Interviewer: What is the target, and where does the binder sit?

Designer: It is TsaE, a tRNA threonylcarbamoyladenosine biosynthesis protein from the Microgenomates group. The site spans a hydrophobic loop and neighbouring strands and helices. Nothing here was measured: all structures and binding effects are computed predictions.

Interviewer: The target sequence is MEKVTREFTSKSAEETKSFAKNLAKKIKAGEIVALYGSLGAGKTTFVQGLVAGLGYEGRVFSPTFIFVRPYKLANSKHPPARLRQANRAGKTGNRKQKGKIKTLYHIDLYRVEKETDLKTLGIEEFLADKDAASVIEWPEKIDKILPKETIKIKIEIIGENERRIKVDE

The starting design, a 72-residue helical minibinder, is QFVSPAEIFRRIDALWDGAPELRDDPRYRGARAMMRRTIRSILGERPITPEELRQAEDEARAMIERYRRRNQ

Co-folded model of the target and the binder:
Amino acid sequence: MEKVTREFTSKSAEETKSFAKNLAKKIKAGEIVALYGSLGAGKTTFVQGLVAGLGYEGRVFSPTFIFVRPYKLANSKHPPARLRQANRAGKTGNRKQKGKIKTLYHIDLYRVEKETDLKTLGIEEFLADKDAASVIEWPEKIDKILPKETIKIKIEIIGENERRIKVDE
Amino acid sequence: QFVSPAEIFRRIDALWDGAPELRDDPRYRGARAMMRRTIRSILGERPITPEELRQAEDEARAMIERYRRRNQ
Repeated sequence: MEKVTREFTSKSAEETKSFAKNLAKKIKAGEIVALYGSLGAGKTTFVQGLVAGLGYEGRVFSPTFIFVRPYKLANSKHPPARLRQANRAGKTGNRKQKGKIKTLYHIDLYRVEKETDLKTLGIEEFLADKDAASVIEWPEKIDKILPKETIKIKIEIIGENERRIKVDE
Repeated sequence: QFVSPAEIFRRIDALWDGAPELRDDPRYRGARAMMRRTIRSILGERPITPEELRQAEDEARAMIERYRRRNQ
């Protein structure tokens, strides 16, 4: 089955966050999101939206010093806590324990200089964690080990406040 | 305002030393070494602010917490 590319034109950091927040609803445990884009394209803003969409309420910024930052999620199947009672239309209200995301790994490979850094960090163990999802900035550094099922997102600067966000799922 | 390199490494090493039960875990040792190398690399380019040091400390705590959970 061929993947479908979706495209969104964001006109502000808030629209980028909102798009990512909505995408978070489709992300399941074990999945990997690879964020492509130049410096300043809005990758960290996108991560802020994604993490918020998974229900994390703390501060979110790129991990600079160890390249990986876990965000521990309390009850991960997507509603913010204050909206937990709201039932989705069309579903029975039944939630399966499988597929809950317990942790989001925020990975930023910008400063990775050696392949041995990736091995020392144990990057493959983070990517294989079935209770977690991962979002990776600068995934070019690990293209060879990314699973084919990786959700690839490209953020392109197309204007001062405008970004084109392409999602390949 | 900037933090001296000696103070940075003193504070970072103290955090890692605070988890002695992990000292034989190769991933713990590797992560600790990698953080030190990254800090040295940044300092070769520019000084580190107190806010950046706090971020480094938070990153270390999060990794230490992860390794503790896997060892429990």

What does mutating Arg66 to Trp in the binder's third helix do?

Designer: It is predicted to boost binding greatly, and becomes the current lead. Arg66 hydrogen-bonded to target Tyr105 and lay against Phe126. Tryptophan keeps both contacts and adds packing with Pro70 and Tyr105, so its broad ring probably suits this ring-lined patch.

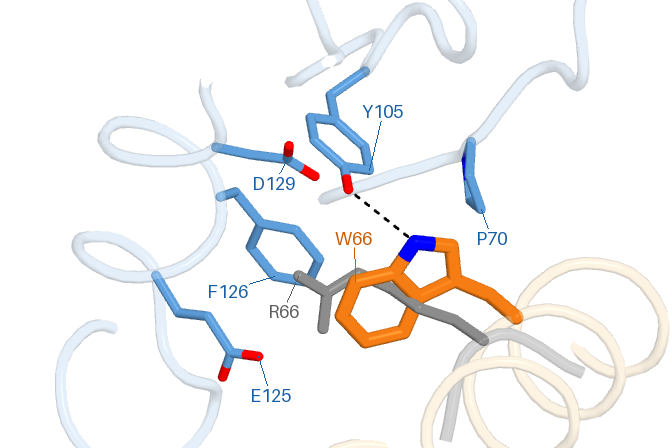
Arg66 to Trp, with the old side chain gray, the new one orange, and target residues including Pro70, Tyr105 and Phe126 blue. Here and below, any dashes link polar atoms that lie close in one sampled model; a bond that most other predictions lack is treated as absent in the text.

Interviewer: And Glu52 to Val, in the same helix?

Designer: That is expected to hurt badly. Glu52 only grazed target Phe65, and the variant has no reliable placement, so contacts cannot explain the loss.

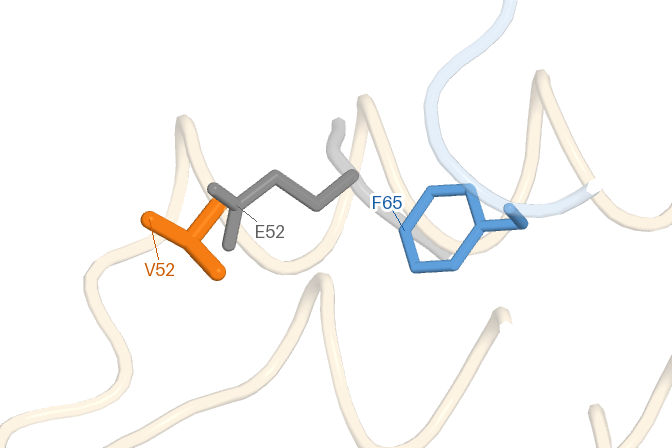
Glu52 to Val, laid onto the earlier design's pose, beside target Phe65.

Interviewer: What about Met34 to Leu, in the second helix?

Designer: It is expected to help, and joins the current lead. Leucine keeps methionine's contacts with target Phe67, Asp117 and Leu121, trading Ile66 for Thr120. A less flexible hydrophobic side chain may settle there more readily.

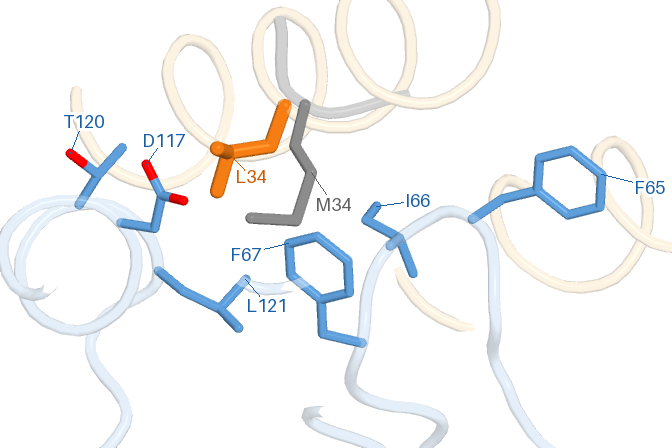
Met34 to Leu, near target Phe67, Asp117, Thr120 and Leu121.

Interviewer: Ile48 to Val, in the loop before the third helix?

Designer: A large drop in binding is predicted. Isoleucine brushed target Phe65, while valine makes no lasting contact. Binder Trp16 and Arg27 also lose contacts, so the shorter side chain may alter how the helices sit.

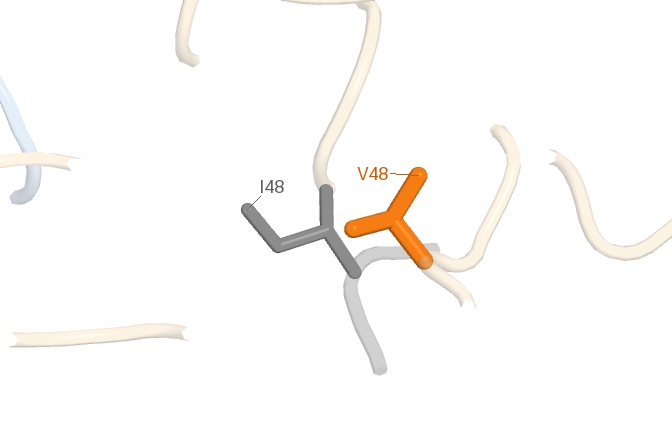
Ile48 to Val, with the old binder laid onto the new pose and no target residue close enough to draw.

Interviewer: How does Glu59 to Met fare, in the third helix?

Designer: It is predicted to diminish binding sharply. Glutamate hydrogen-bonded to the target backbone at Thr64, Phe65 and Ile66. Methionine cannot replace a carboxylate there, which probably explains why no dependable pose emerges.

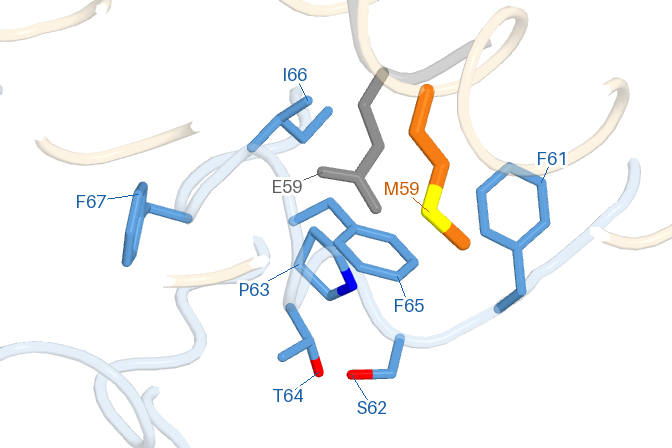
Glu59 to Met, by the target loop from Phe61 to Phe67.

Interviewer: What if Arg27 to Gln, Met35 to Ala, Glu65 to Asp and Trp66 to Tyr come together?

Designer: They are expected to hurt. Gln27 reduces a salt bridge with target Glu125 to a hydrogen bond, and Ala35 loses target Phe65. Tyr66 keeps tryptophan's partners, and binder position 65 stays clear of the interface. The first two are plausible causes, but neither is isolated.

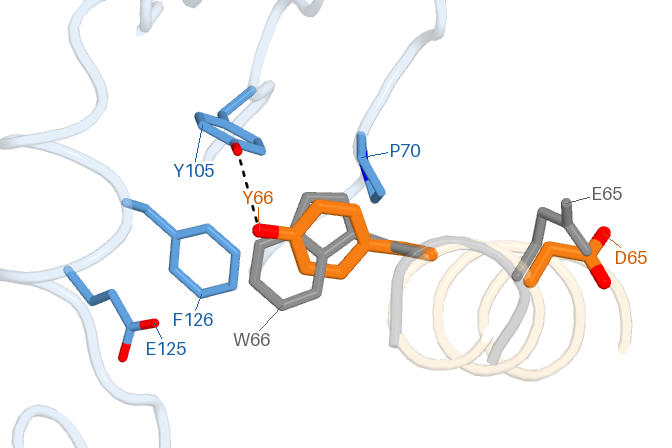
Trp66 to Tyr and Glu65 to Asp, with target Pro70, Tyr105, Glu125 and Phe126.

Interviewer: And Arg37 to Asn alone, in the second helix?

Designer: This is predicted to diminish binding. Arginine formed salt bridges with target Glu113 and Asp117, and the short, neutral asparagine holds neither. That acidic patch seems to favor a long, positive side chain.

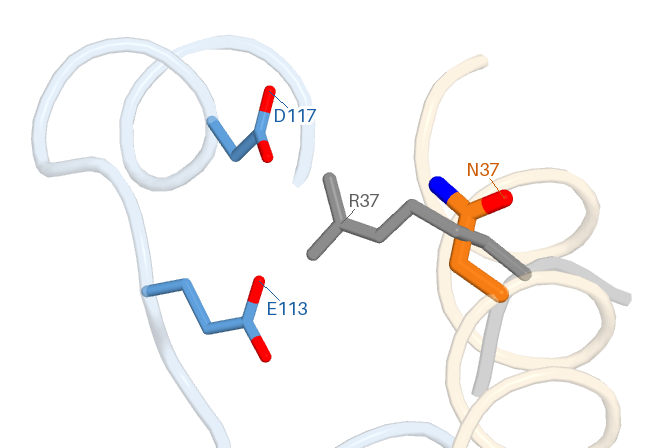
Arg37 to Asn, near target Glu113 and Asp117.

Interviewer: Take Glu45 to Trp, Glu51 to Phe, Ala56 to Ser and Ala62 to Leu.

Designer: The set is expected to hurt considerably. Trp45 gives up a salt bridge to target Arg111, and previously unengaged position 51 merely skims Arg59. The alanines rested against target Phe65 and Arg69, whereas their replacements make only glancing contacts. Several losses may add up.

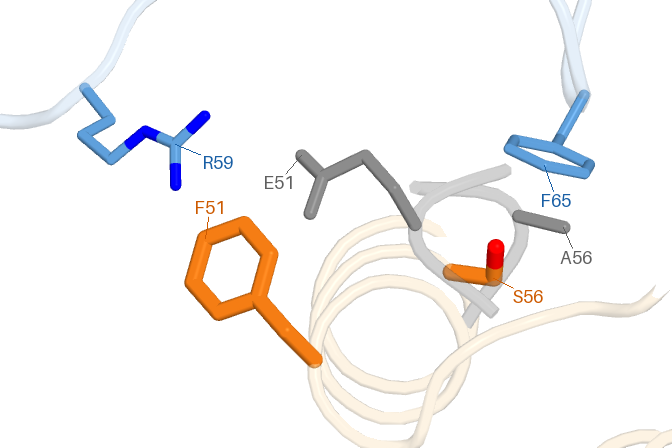
Ala56 to Ser and Glu51 to Phe, with target Arg59 and Phe65.

Interviewer: What does Glu52 to Val do on the current lead, which now has Leu34?

Designer: Again, predicted binding falls steeply. Valine does pack against target Phe65, which glutamate hardly reached, but binder Arg27 loses Gly122 and Glu125. The contacts leave the size of the loss unexplained.

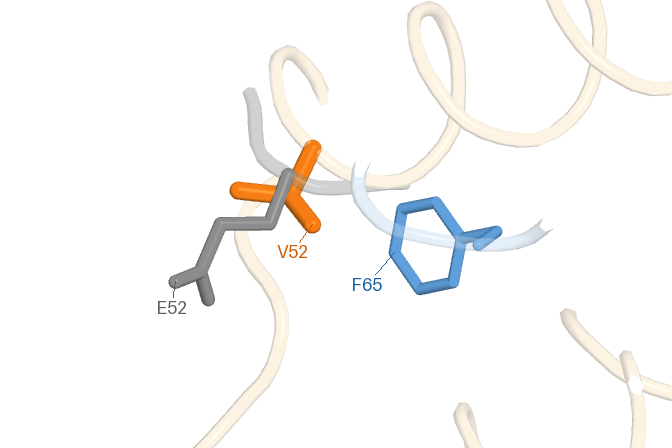
Glu52 to Val, next to target Phe65.

Interviewer: How about Ser41 to Asp, Ile48 to Gln, Ala56 to Gly and Ala62 to Gly?

Designer: They are predicted to diminish binding severely, with no trustworthy pose. Ser41 lay near target Arg111 and Glu113, Ile48 and Ala56 by Phe65, and Ala62 against Arg69. Two glycines could weaken the third helix, though any of the four might contribute.

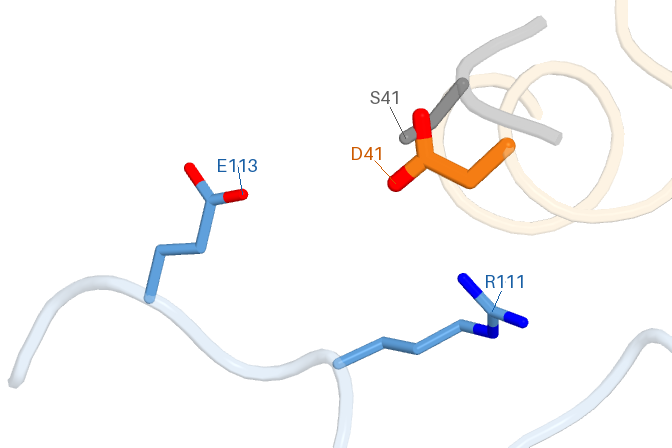
Ser41 to Asp, near target Arg111 and Glu113.

Interviewer: And Gly30 to Ile, Met35 to Tyr, Glu45 to Asp and Ala62 to Trp?

Designer: That trial is expected to hurt a great deal. Ile30 gains packing around target Thr120, Tyr35 keeps methionine's partners, and Trp62 leaves Arg69 for the patch around Tyr105. But Asp45 loses target Arg111 and the whole binder shifts, perhaps pushed by the added bulk.

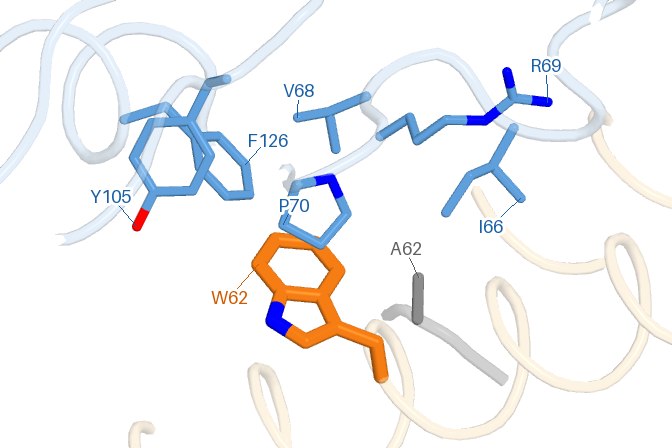
Ala62 to Trp, among target Val68, Pro70, Tyr105 and Phe126.

Interviewer: What happens with Arg27 to Leu alone, in the second helix?

Designer: Predicted binding is essentially unchanged, so the current lead stays. Leucine forfeits the salt bridge to target Glu125 and only grazes that area, while binder Trp66 and Arg70 pick up packing with Glu125. The bridge appears dispensable, which makes it a weaker suspect in the earlier losses.

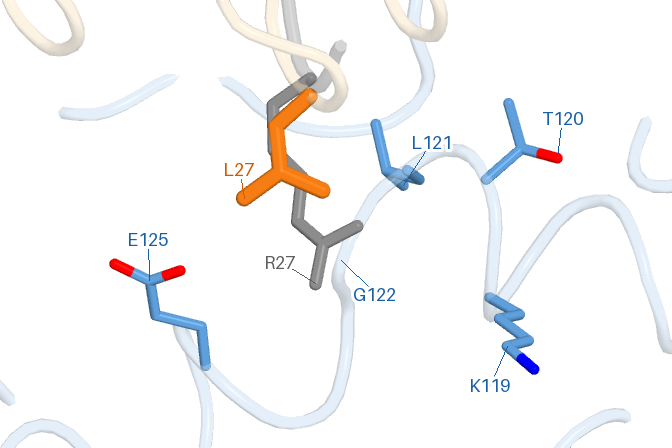
Arg27 to Leu, near target Thr120, Gly122 and Glu125.

Interviewer: Consider Met35 to Val, Arg37 to Lys, Gln55 to Val and Met63 to Phe.

Designer: Together they are predicted to diminish binding markedly. Val35 keeps its partners, Lys37 retains both salt bridges, and Phe63 loses target Pro70. Val55 sheds target Phe61 and hydrogen bonds to Thr64 and the Ser62 backbone. That lost polar grip is a likely but unproven cause.

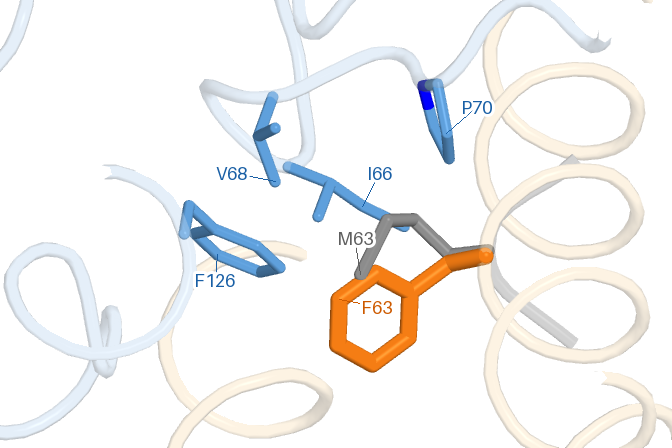
Met63 to Phe, with target Ile66, Val68, Pro70 and Phe126.

Interviewer: And Arg27 to Leu with Leu34 to Gln, Met63 to Arg and Trp66 to Tyr?

Designer: The combination is expected to hurt. Leu27 again drops its salt bridge, and Tyr66 preserves its contacts. Gln34 loses target Asp117 and Thr120, while Arg63 loses Pro70 but hydrogen-bonds to the Val68 backbone. Polar groups may be costly at these two largely hydrophobic spots.

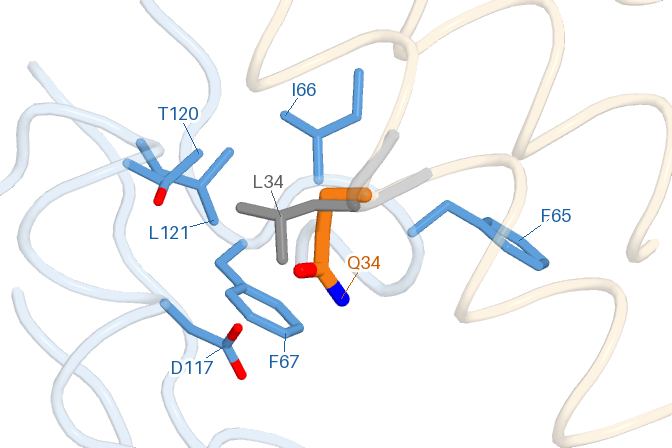
Leu34 to Gln, near target Phe67, Asp117, Thr120 and Leu121.

Interviewer: What about Ala33 to Ile, Met35 to Ile, Met63 to Phe and Arg69 to Trp?

Designer: This set is predicted to boost binding, and becomes the current lead. Ile33 newly reaches target Thr120, Ile35 holds Phe65 and Ile66, and Phe63 retains only Val68. Binder Arg69 sat near the similarly charged target Lys72, whereas tryptophan packs against Lys72, His78, Pro79 and Pro80. Replacing repulsion with packing plausibly contributes, but no mutation earns sole credit.

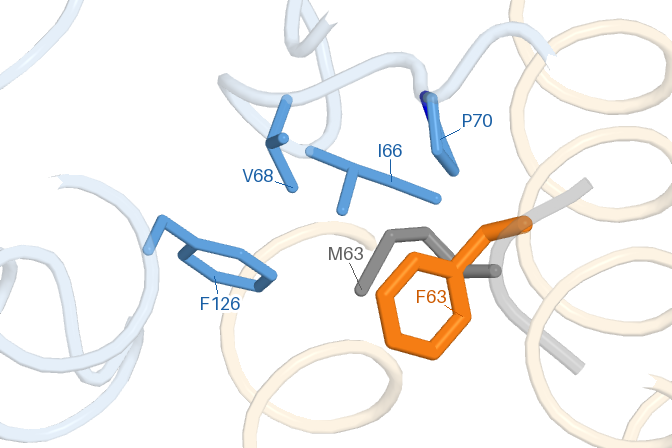
Met63 to Phe, with target Ile66, Val68, Pro70 and Phe126.

Interviewer: And Ile33 to Val, Leu34 to Trp, Arg46 to Met and Glu52 to Arg?

Designer: Those are expected to hurt substantially. Val33 keeps target Thr120. Met46 removes a positive charge near target Arg111, but Arg52 introduces another. Trp34 spreads toward target Arg111 and Val112, and binder Gln55 loses its backbone hydrogen bond. Crowding and repulsion may both matter.

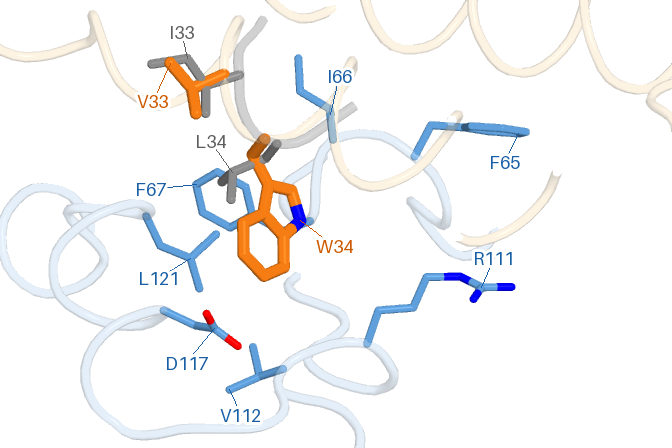
Leu34 to Trp and Ile33 to Val, with target Phe67, Arg111, Val112 and Leu121.

Interviewer: Which design comes out best overall?

Designer: The one carrying Ile33, Leu34, Ile35, Phe63, Trp66 and Trp69. It is predicted to bind far better than the start, with a confidently modelled interface.

Its sequence is QFVSPAEIFRRIDALWDGAPELRDDPRYRGARILIRRTIRSILGERPITPEELRQAEDEARAFIEWYRWRNQ

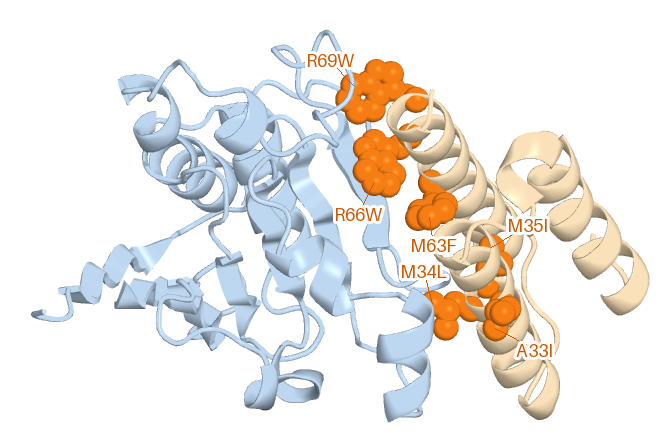
The whole final complex, with the target pale blue, the binder pale orange and the changed side chains as orange spheres.

Interviewer: So what does this target want from a binder?

Designer: The predictions favor hydrophobic cover for target Phe65 and Ile66, supplied by binder Trp16, Ile35, Ile39, Ile42 and Ala56, with Glu59 and probably Gln55 hydrogen-bonding to that loop's backbone. They favor Leu34 against target Phe67 and Leu121, Trp66 against Pro70, Tyr105 and Phe126, and a positive residue at binder position 37 facing Asp117. Trp69 by the target's Pro79 and Pro80 looks useful, though that evidence comes from a group of mutations.

The predictions argue against removing the carboxylate of binder Glu59, shortening Ile48 or putting valine at 52. More tentatively, they disfavor bulky residues at 34 or 62 and glycines in the third helix.